User: The target is a DUF3240 family protein from Azohydromonas, possibly just one domain of it: MATTVCLTLLVPTPVQQRVIDFLLAQDAAQVEFSMHAVAARGPLVRMQLDEERVLGFAARTEVKLLLPQPVCEALLPPLRALLAGCDGGFWITPVQRFEAFDATAAAAAGAA

The starting binder is a nanobody: EVQLVESGGGLVQAGGSLRLSCVASGITLGRGSLAWYRQPPGNERDWVATITGDIEIYADSVKGRFTVSRDNAKNTLYLQMNSLEPEDTATYYCWDLRNVIWGQGTLVTVSS

Backbone model:
């Protein structure tokens, strides 16, 4: 694929398992994904805990996926349905260059 | 050669039911993301349902009326459509995420 994108999901932390289960159920070429905890503020998130309101940030999880652009576009509708009603959102950024350190691992991972 | 062939479309009265099939050849459907899309006359292709592993996800417009399933022994994806409405009139396509391929489509016409 000539175009790789990074799909980033910002989701409530309890929702991350729902996303993980969806992604792990894929048995087509392994989807490269990672996630990390973030402190988030802005219109995408609602601070619902007193400690969040005191600190001024909501605890959230970002899930990042590296995908060919056509795959990303096909995954968005079911992901949006899966995450309906959750606060948060997503954005897509182009990936200028992606290479695996191990050429053998790249062959297996790039089958997607 | 990898092919997806949809069948089971036709003319049906509102309130009726149809079962669509998508038979794959040249690939094994497996447990990966498989989806149904539809293209109403003169409109863009819309997502209908996805099955990935044991997870089924539906567009709001069809939830409760349509059921997606697969039979790996027959290498076939199904869409059971109940309580059909004129708005369901479209060409229905199956789609396999792993190979980024579309089927040929099967026309469903729902008359009022």
């Amino acid at each position: 694929m000539a175009t790789t994108v990074c799909l980033t999901l910002l989701v409530p932390t309890p929702v991350q398992q729902r996303v993980i289960d969806f992604l792990l159920a894929q048995d087509a070429a392994q989807v490269e994904f990672s996630m990390h905890a973030v402190a988030a503020r802005g219109p995408l998130v609602r601070m619902q805990l007193d400690e969040e309101r005191v600190l001024g940030f909501a605890a959230r999880t970002e899930v990042k996926l590296l995908l060919p652009q056509p795959v990303c576009e096909a995954l968005l509708p079911p992901l949006r349905a899966l995450l309906a009603g959750c606060d948060g959102g997503f954005w897509i950024t182009p990936v200028q260059r992606f290479e695996a350190f191990d050429a053998t691992a790249a062959a297996a991972a790039g089958a997607a | 050669e990898v092919q997806l062939v949809e069948s089971g479309g036709g003319l049906v009265q509102a309130g009726g039911s149809l079962r669509l099939s998508c038979v794959a050849s040249g690939i094994t459907l497996g447990r990966g993301s498989l989806a149904w899309y539809r293209q109403p006359p003169g409109n863009e292709r819309d997502w209908v349902a996805t099955i990935t592993g044991d997870i089924e996800i539906y567009a709001d417009s069809v939830k409760g009326r349509f059921t997606v399933s697969r039979d790996n022994a027959k290498n076939t994806l199904y869409l059971q459509m109940n309580s059909l409405e004129p708005e369901d009139t479209a060409t229905y396509y199956c789609w396999d995420l792993r190979n980024v391929i579309w089927g040929q489509g099967t026309l469903v016409t729902v008359s009022s």

How does it sit on the target?

Expert: The prediction finds no placement it can trust for this design. All structures and effects here come from computational modelling of the interface, not from measurement. Residues are numbered sequentially along each chain, without an antibody numbering scheme.

User: What does the first round's swap, R98K in CDR3, do?

Expert: Computed binding goes up. The nanobody now has a defined placement, with K98 forming a salt bridge to the target's loop residue D27. Arginine is also positive, so charge alone doesn't explain the gain. This becomes the best design so far, the base for the next swap.

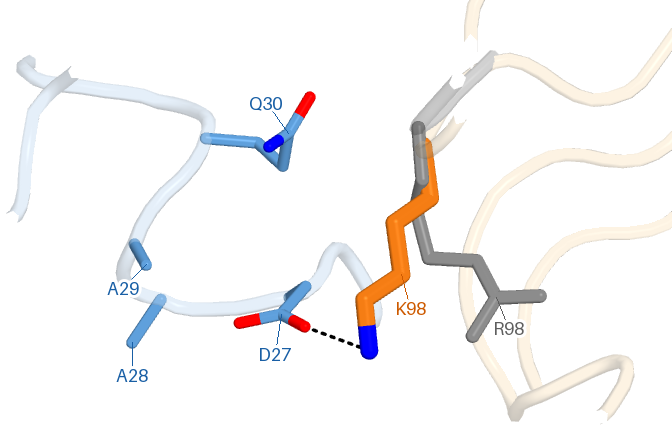
R98K near target D27, A28, A29 and Q30, with the old side chain gray, the new one orange and target residues blue. Dashes in these pictures mark polar contacts in a single prediction; only those that persist from model to model count as bonds in the text.

User: What about G32F, in CDR1?

Expert: Predicted affinity decreases sharply, so G32 stays. The glycine only grazes the target's A25, Q26 and D27, and with phenylalanine the placement becomes uncertain. There may be no room for a ring, or the loop may need glycine's flexibility.

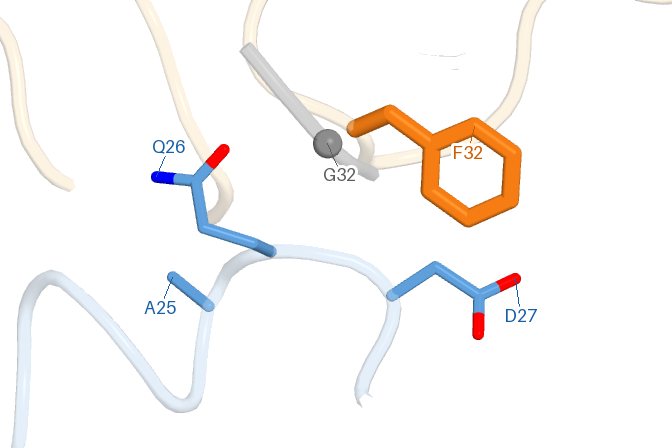
G32F beside target A25, Q26 and D27.

User: And T50V, in CDR2?

Expert: It is predicted to be strongly deleterious and is discarded. T50 rests against the target's helical P78, while the valine variant has no reliable placement. The two side chains are similar in size, so the hydroxyl may matter, though the contacts don't show how.

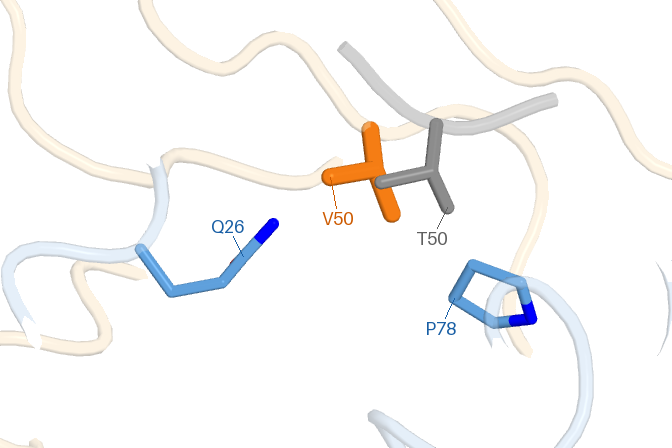
T50V with target Q26 and P78.

User: How does S33A fare in CDR1?

Expert: Computed binding goes down, and serine is kept. S33 hydrogen-bonds to the target's Q26 through both backbone and side chain. Alanine lacks the hydroxyl, which plausibly explains why the complex is no longer modelled with confidence.

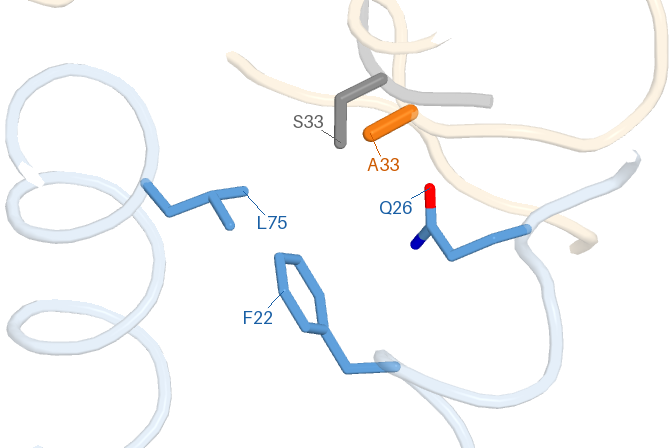
S33A with target F22, Q26 and L75.

User: What happens with V100M, in CDR3?

Expert: The swap is predicted to be helpful. Valine just brushes the target's helical P70, whereas methionine packs against it, probably because a longer hydrophobic side chain reaches further. M100 joins K98 in the best design so far.

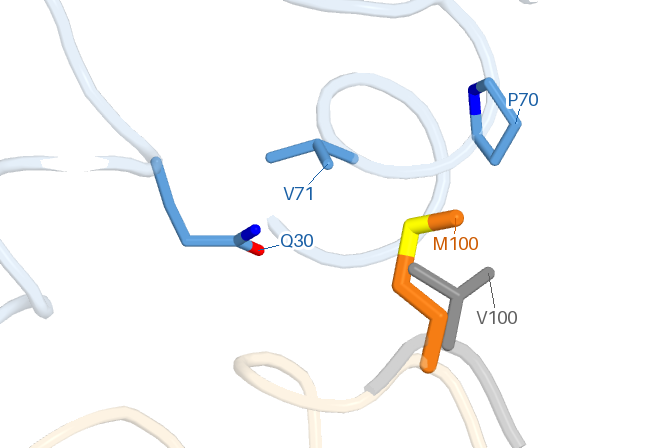
V100M near target Q30, P70 and V71.

User: The next round is I57K, in CDR2.

Expert: Predicted affinity decreases steeply, and the swap is dropped. I57 lies against a hydrophobic patch on the target's helices, made of F22, P78, A81 and L82. With lysine no dependable placement emerges, likely because burying a charge there is costly.

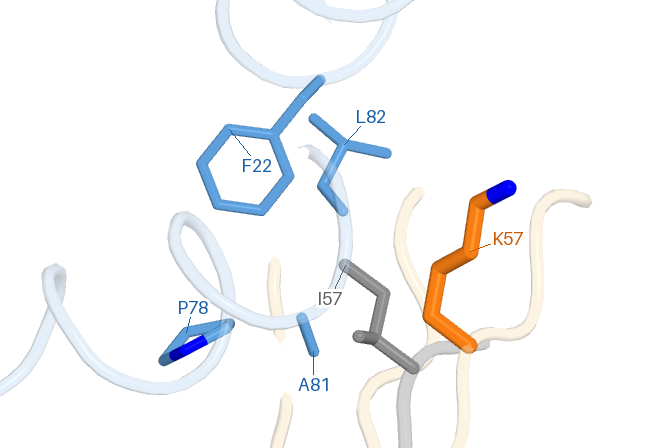
I57K among target F22, P78, A81 and L82.

User: What does M100L do?

Expert: It is predicted to be neutral, so the best design so far keeps methionine. Leucine trades the packing against the target's P70 for light touches on P70 and V71. Close packing on P70 therefore seems dispensable, and either of these longer hydrophobic side chains may serve.

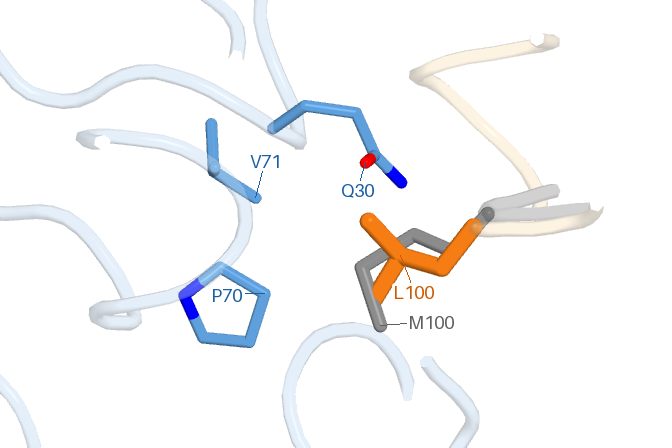
M100L near target Q30, P70 and V71.

User: And G53F, in CDR2?

Expert: Computed binding goes down a long way, and G53 remains. Glycine and phenylalanine both make only glancing contact with the target's A25, so the contacts don't explain the loss. The loop may depend on a backbone shape that glycine adopts more easily.

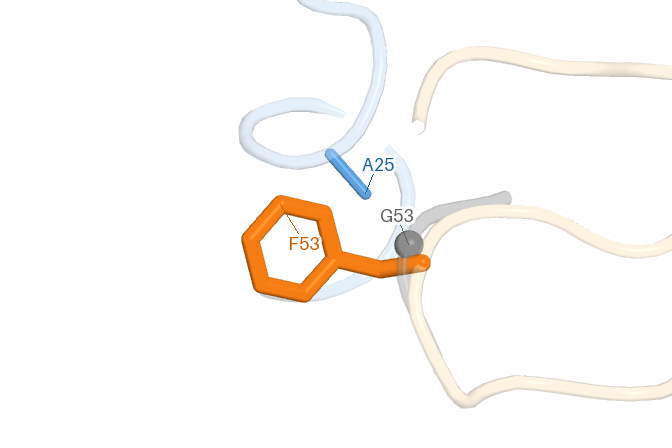
G53F beside target A25.

User: What if K98R restores the original residue?

Expert: Predicted affinity is essentially unchanged, and lysine stays. Arginine gives up lysine's packing against the target's D27 but keeps the salt bridge and a backbone hydrogen bond to the target's Q30. With M100 present, either positive residue seems to serve, so the first round shows no general preference for lysine.

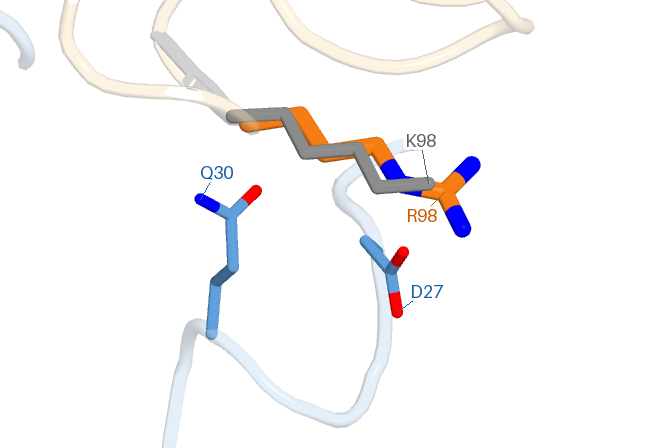
K98R with target D27 and Q30.

User: How about I55V, in CDR2?

Expert: This one is predicted to be harmful and is set aside. I55 packs against the target's helical D21 and F22, while valine, one carbon shorter, holds no lasting contact. The binder's K98 also loses its packing against D27. Isoleucine's extra reach appears to help seat the nanobody.

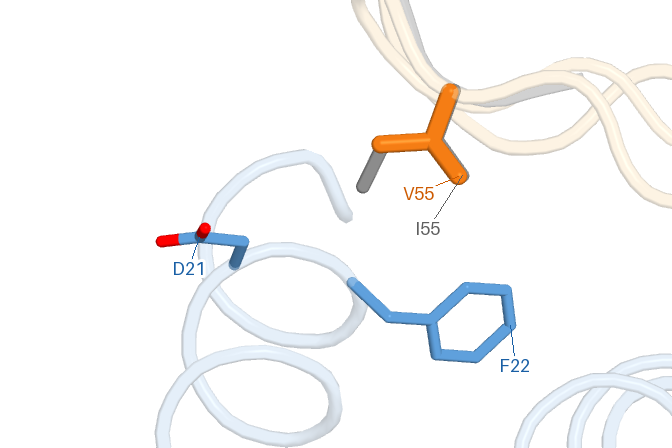
I55V next to target D21 and F22.

User: What comes of K98P?

Expert: Predicted affinity decreases, so K98 is retained. Proline keeps the backbone hydrogen bond to the target's Q30 but loses both the packing and the salt bridge with D27. The binder's M100 gains contact with the target's V71, which doesn't make up the difference. The missing charge is a likely cause, though proline may also constrain the loop.

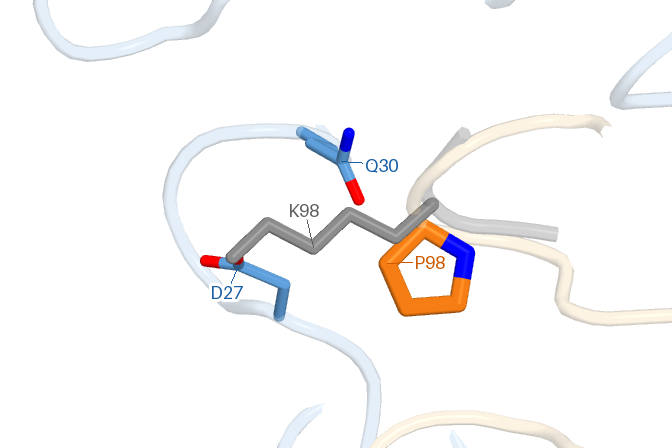
K98P with target D27 and Q30.

User: And T52H, in CDR2?

Expert: It is predicted to be very harmful, and threonine stays. T52 packs against the target's F22 and A25 while hydrogen-bonding to Q26. The histidine variant cannot be placed with confidence, which suggests its ring is too bulky where a small polar residue does both jobs.

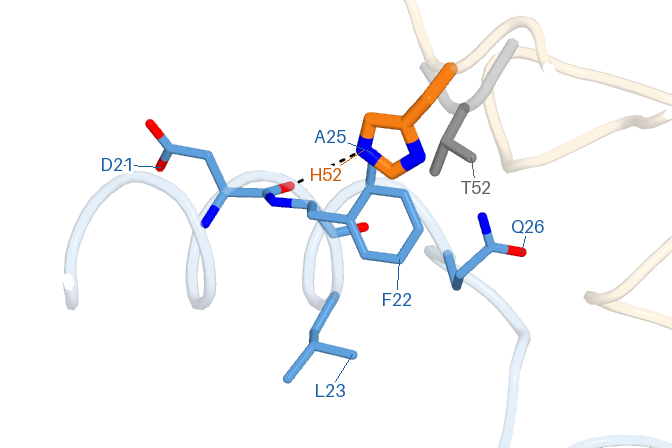
T52H among target D21, F22, L23, A25 and Q26.

User: What does I57L bring?

Expert: Computed binding goes up, and L57 enters the best design so far. Leucine touches the same target residues as isoleucine: F22, P78, A81 and L82. The contacts alone don't explain the gain, but its different branching may fit the patch better.

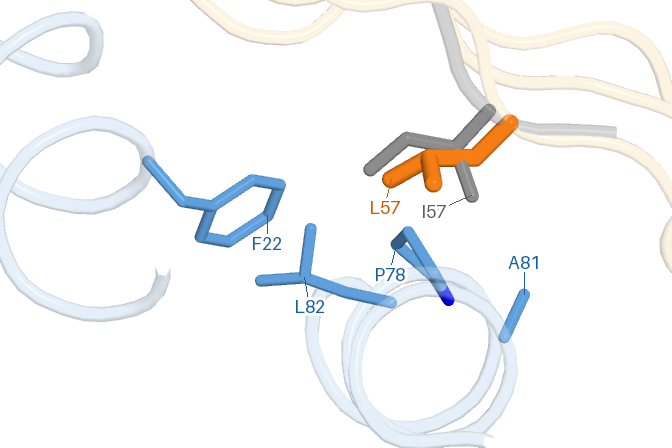
I57L among target F22, P78, A81 and L82.

User: Then L57D?

Expert: Predicted affinity decreases greatly, so leucine remains. Its packing on the target's hydrophobic patch gives way to an uncertain placement. Together with the lysine result, this suggests that neither charge is tolerated here.

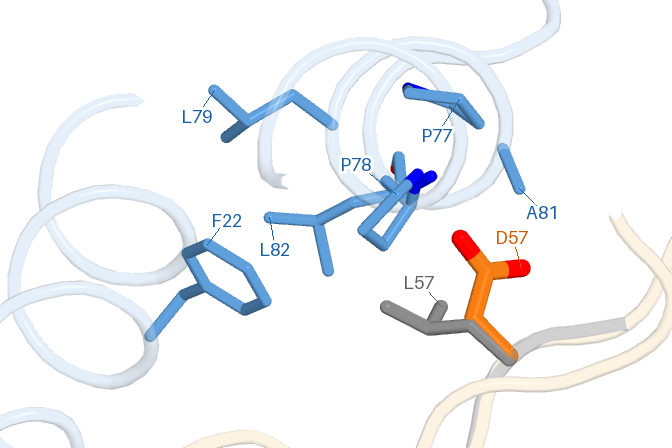
L57D, laid onto the earlier design's pose, with target F22, P77, P78, L79, A81 and L82.

User: And L57N?

Expert: The swap is predicted to be severely deleterious and is not kept. Leucine's contacts with that patch are again replaced by no trustworthy placement. Asparagine is uncharged and close to leucine in shape, so polarity itself is probably the problem.

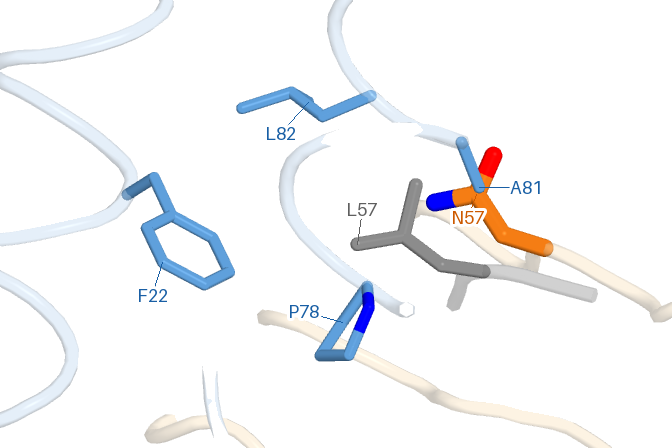
L57N among target F22, P78, A81 and L82.

User: What about S33N?

Expert: It is predicted to be beneficial and is carried forward. Asparagine loses serine's backbone hydrogen bond to the target's Q26, but still bonds through its side chain and now packs against Q26 too. The binder's T52 also gains a hydrogen bond to the backbone of the target's A25. Given the alanine result, this position seems to want a polar partner for Q26.

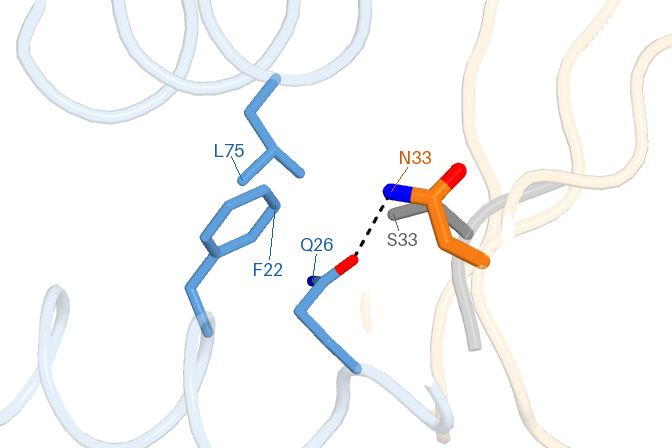
S33N with target F22, Q26 and L75.

User: Which design is best overall?

Expert: The one carrying S33N, I57L, R98K and V100M: EVQLVESGGGLVQAGGSLRLSCVASGITLGRGNLAWYRQPPGNERDWVATITGDIELYADSVKGRFTVSRDNAKNTLYLQMNSLEPEDTATYYCWDLKNMIWGQGTLVTVSS

Its computed binding is far above that of the start, though the modelled interface is only moderately confident.

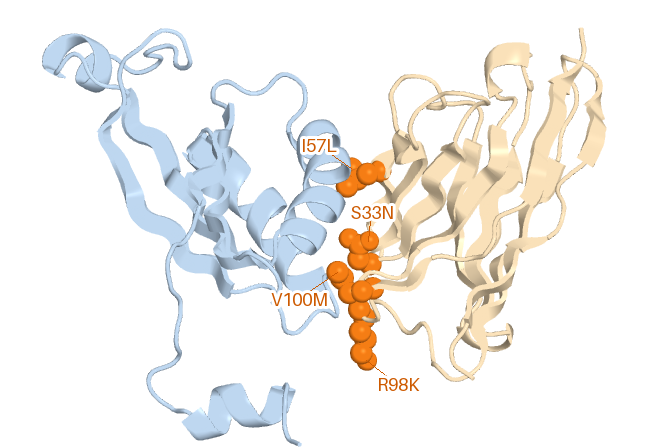
The whole final complex, target pale blue and binder pale orange, with side chains that differ from the start as orange spheres.

User: So what does this target want from a binder?

Expert: The predictions favor hydrophobic cover for its helices and polar partners for its loop. Binder L57 covers the target's F22, P78, A81 and L82, flanked by I55 on F22, T50 on P78 and the framework's W47 on P77, P78 and A81. In CDR3, L97 meets the target's V71 and M100 meets P70, with leucine doing about as well at 100. W47 and L97 are never varied, so their importance is untested.

At the loop, the predictions favor small hydrogen-bonding side chains, the binder's N33 and T52, facing the target's Q26, and a positive residue at binder position 98 facing D27.

They argue against charged or polar side chains at binder position 57, bulky rings at 32, 52 and 53, alanine at 33, proline at 98, and even the modest change to valine at 50 or 55.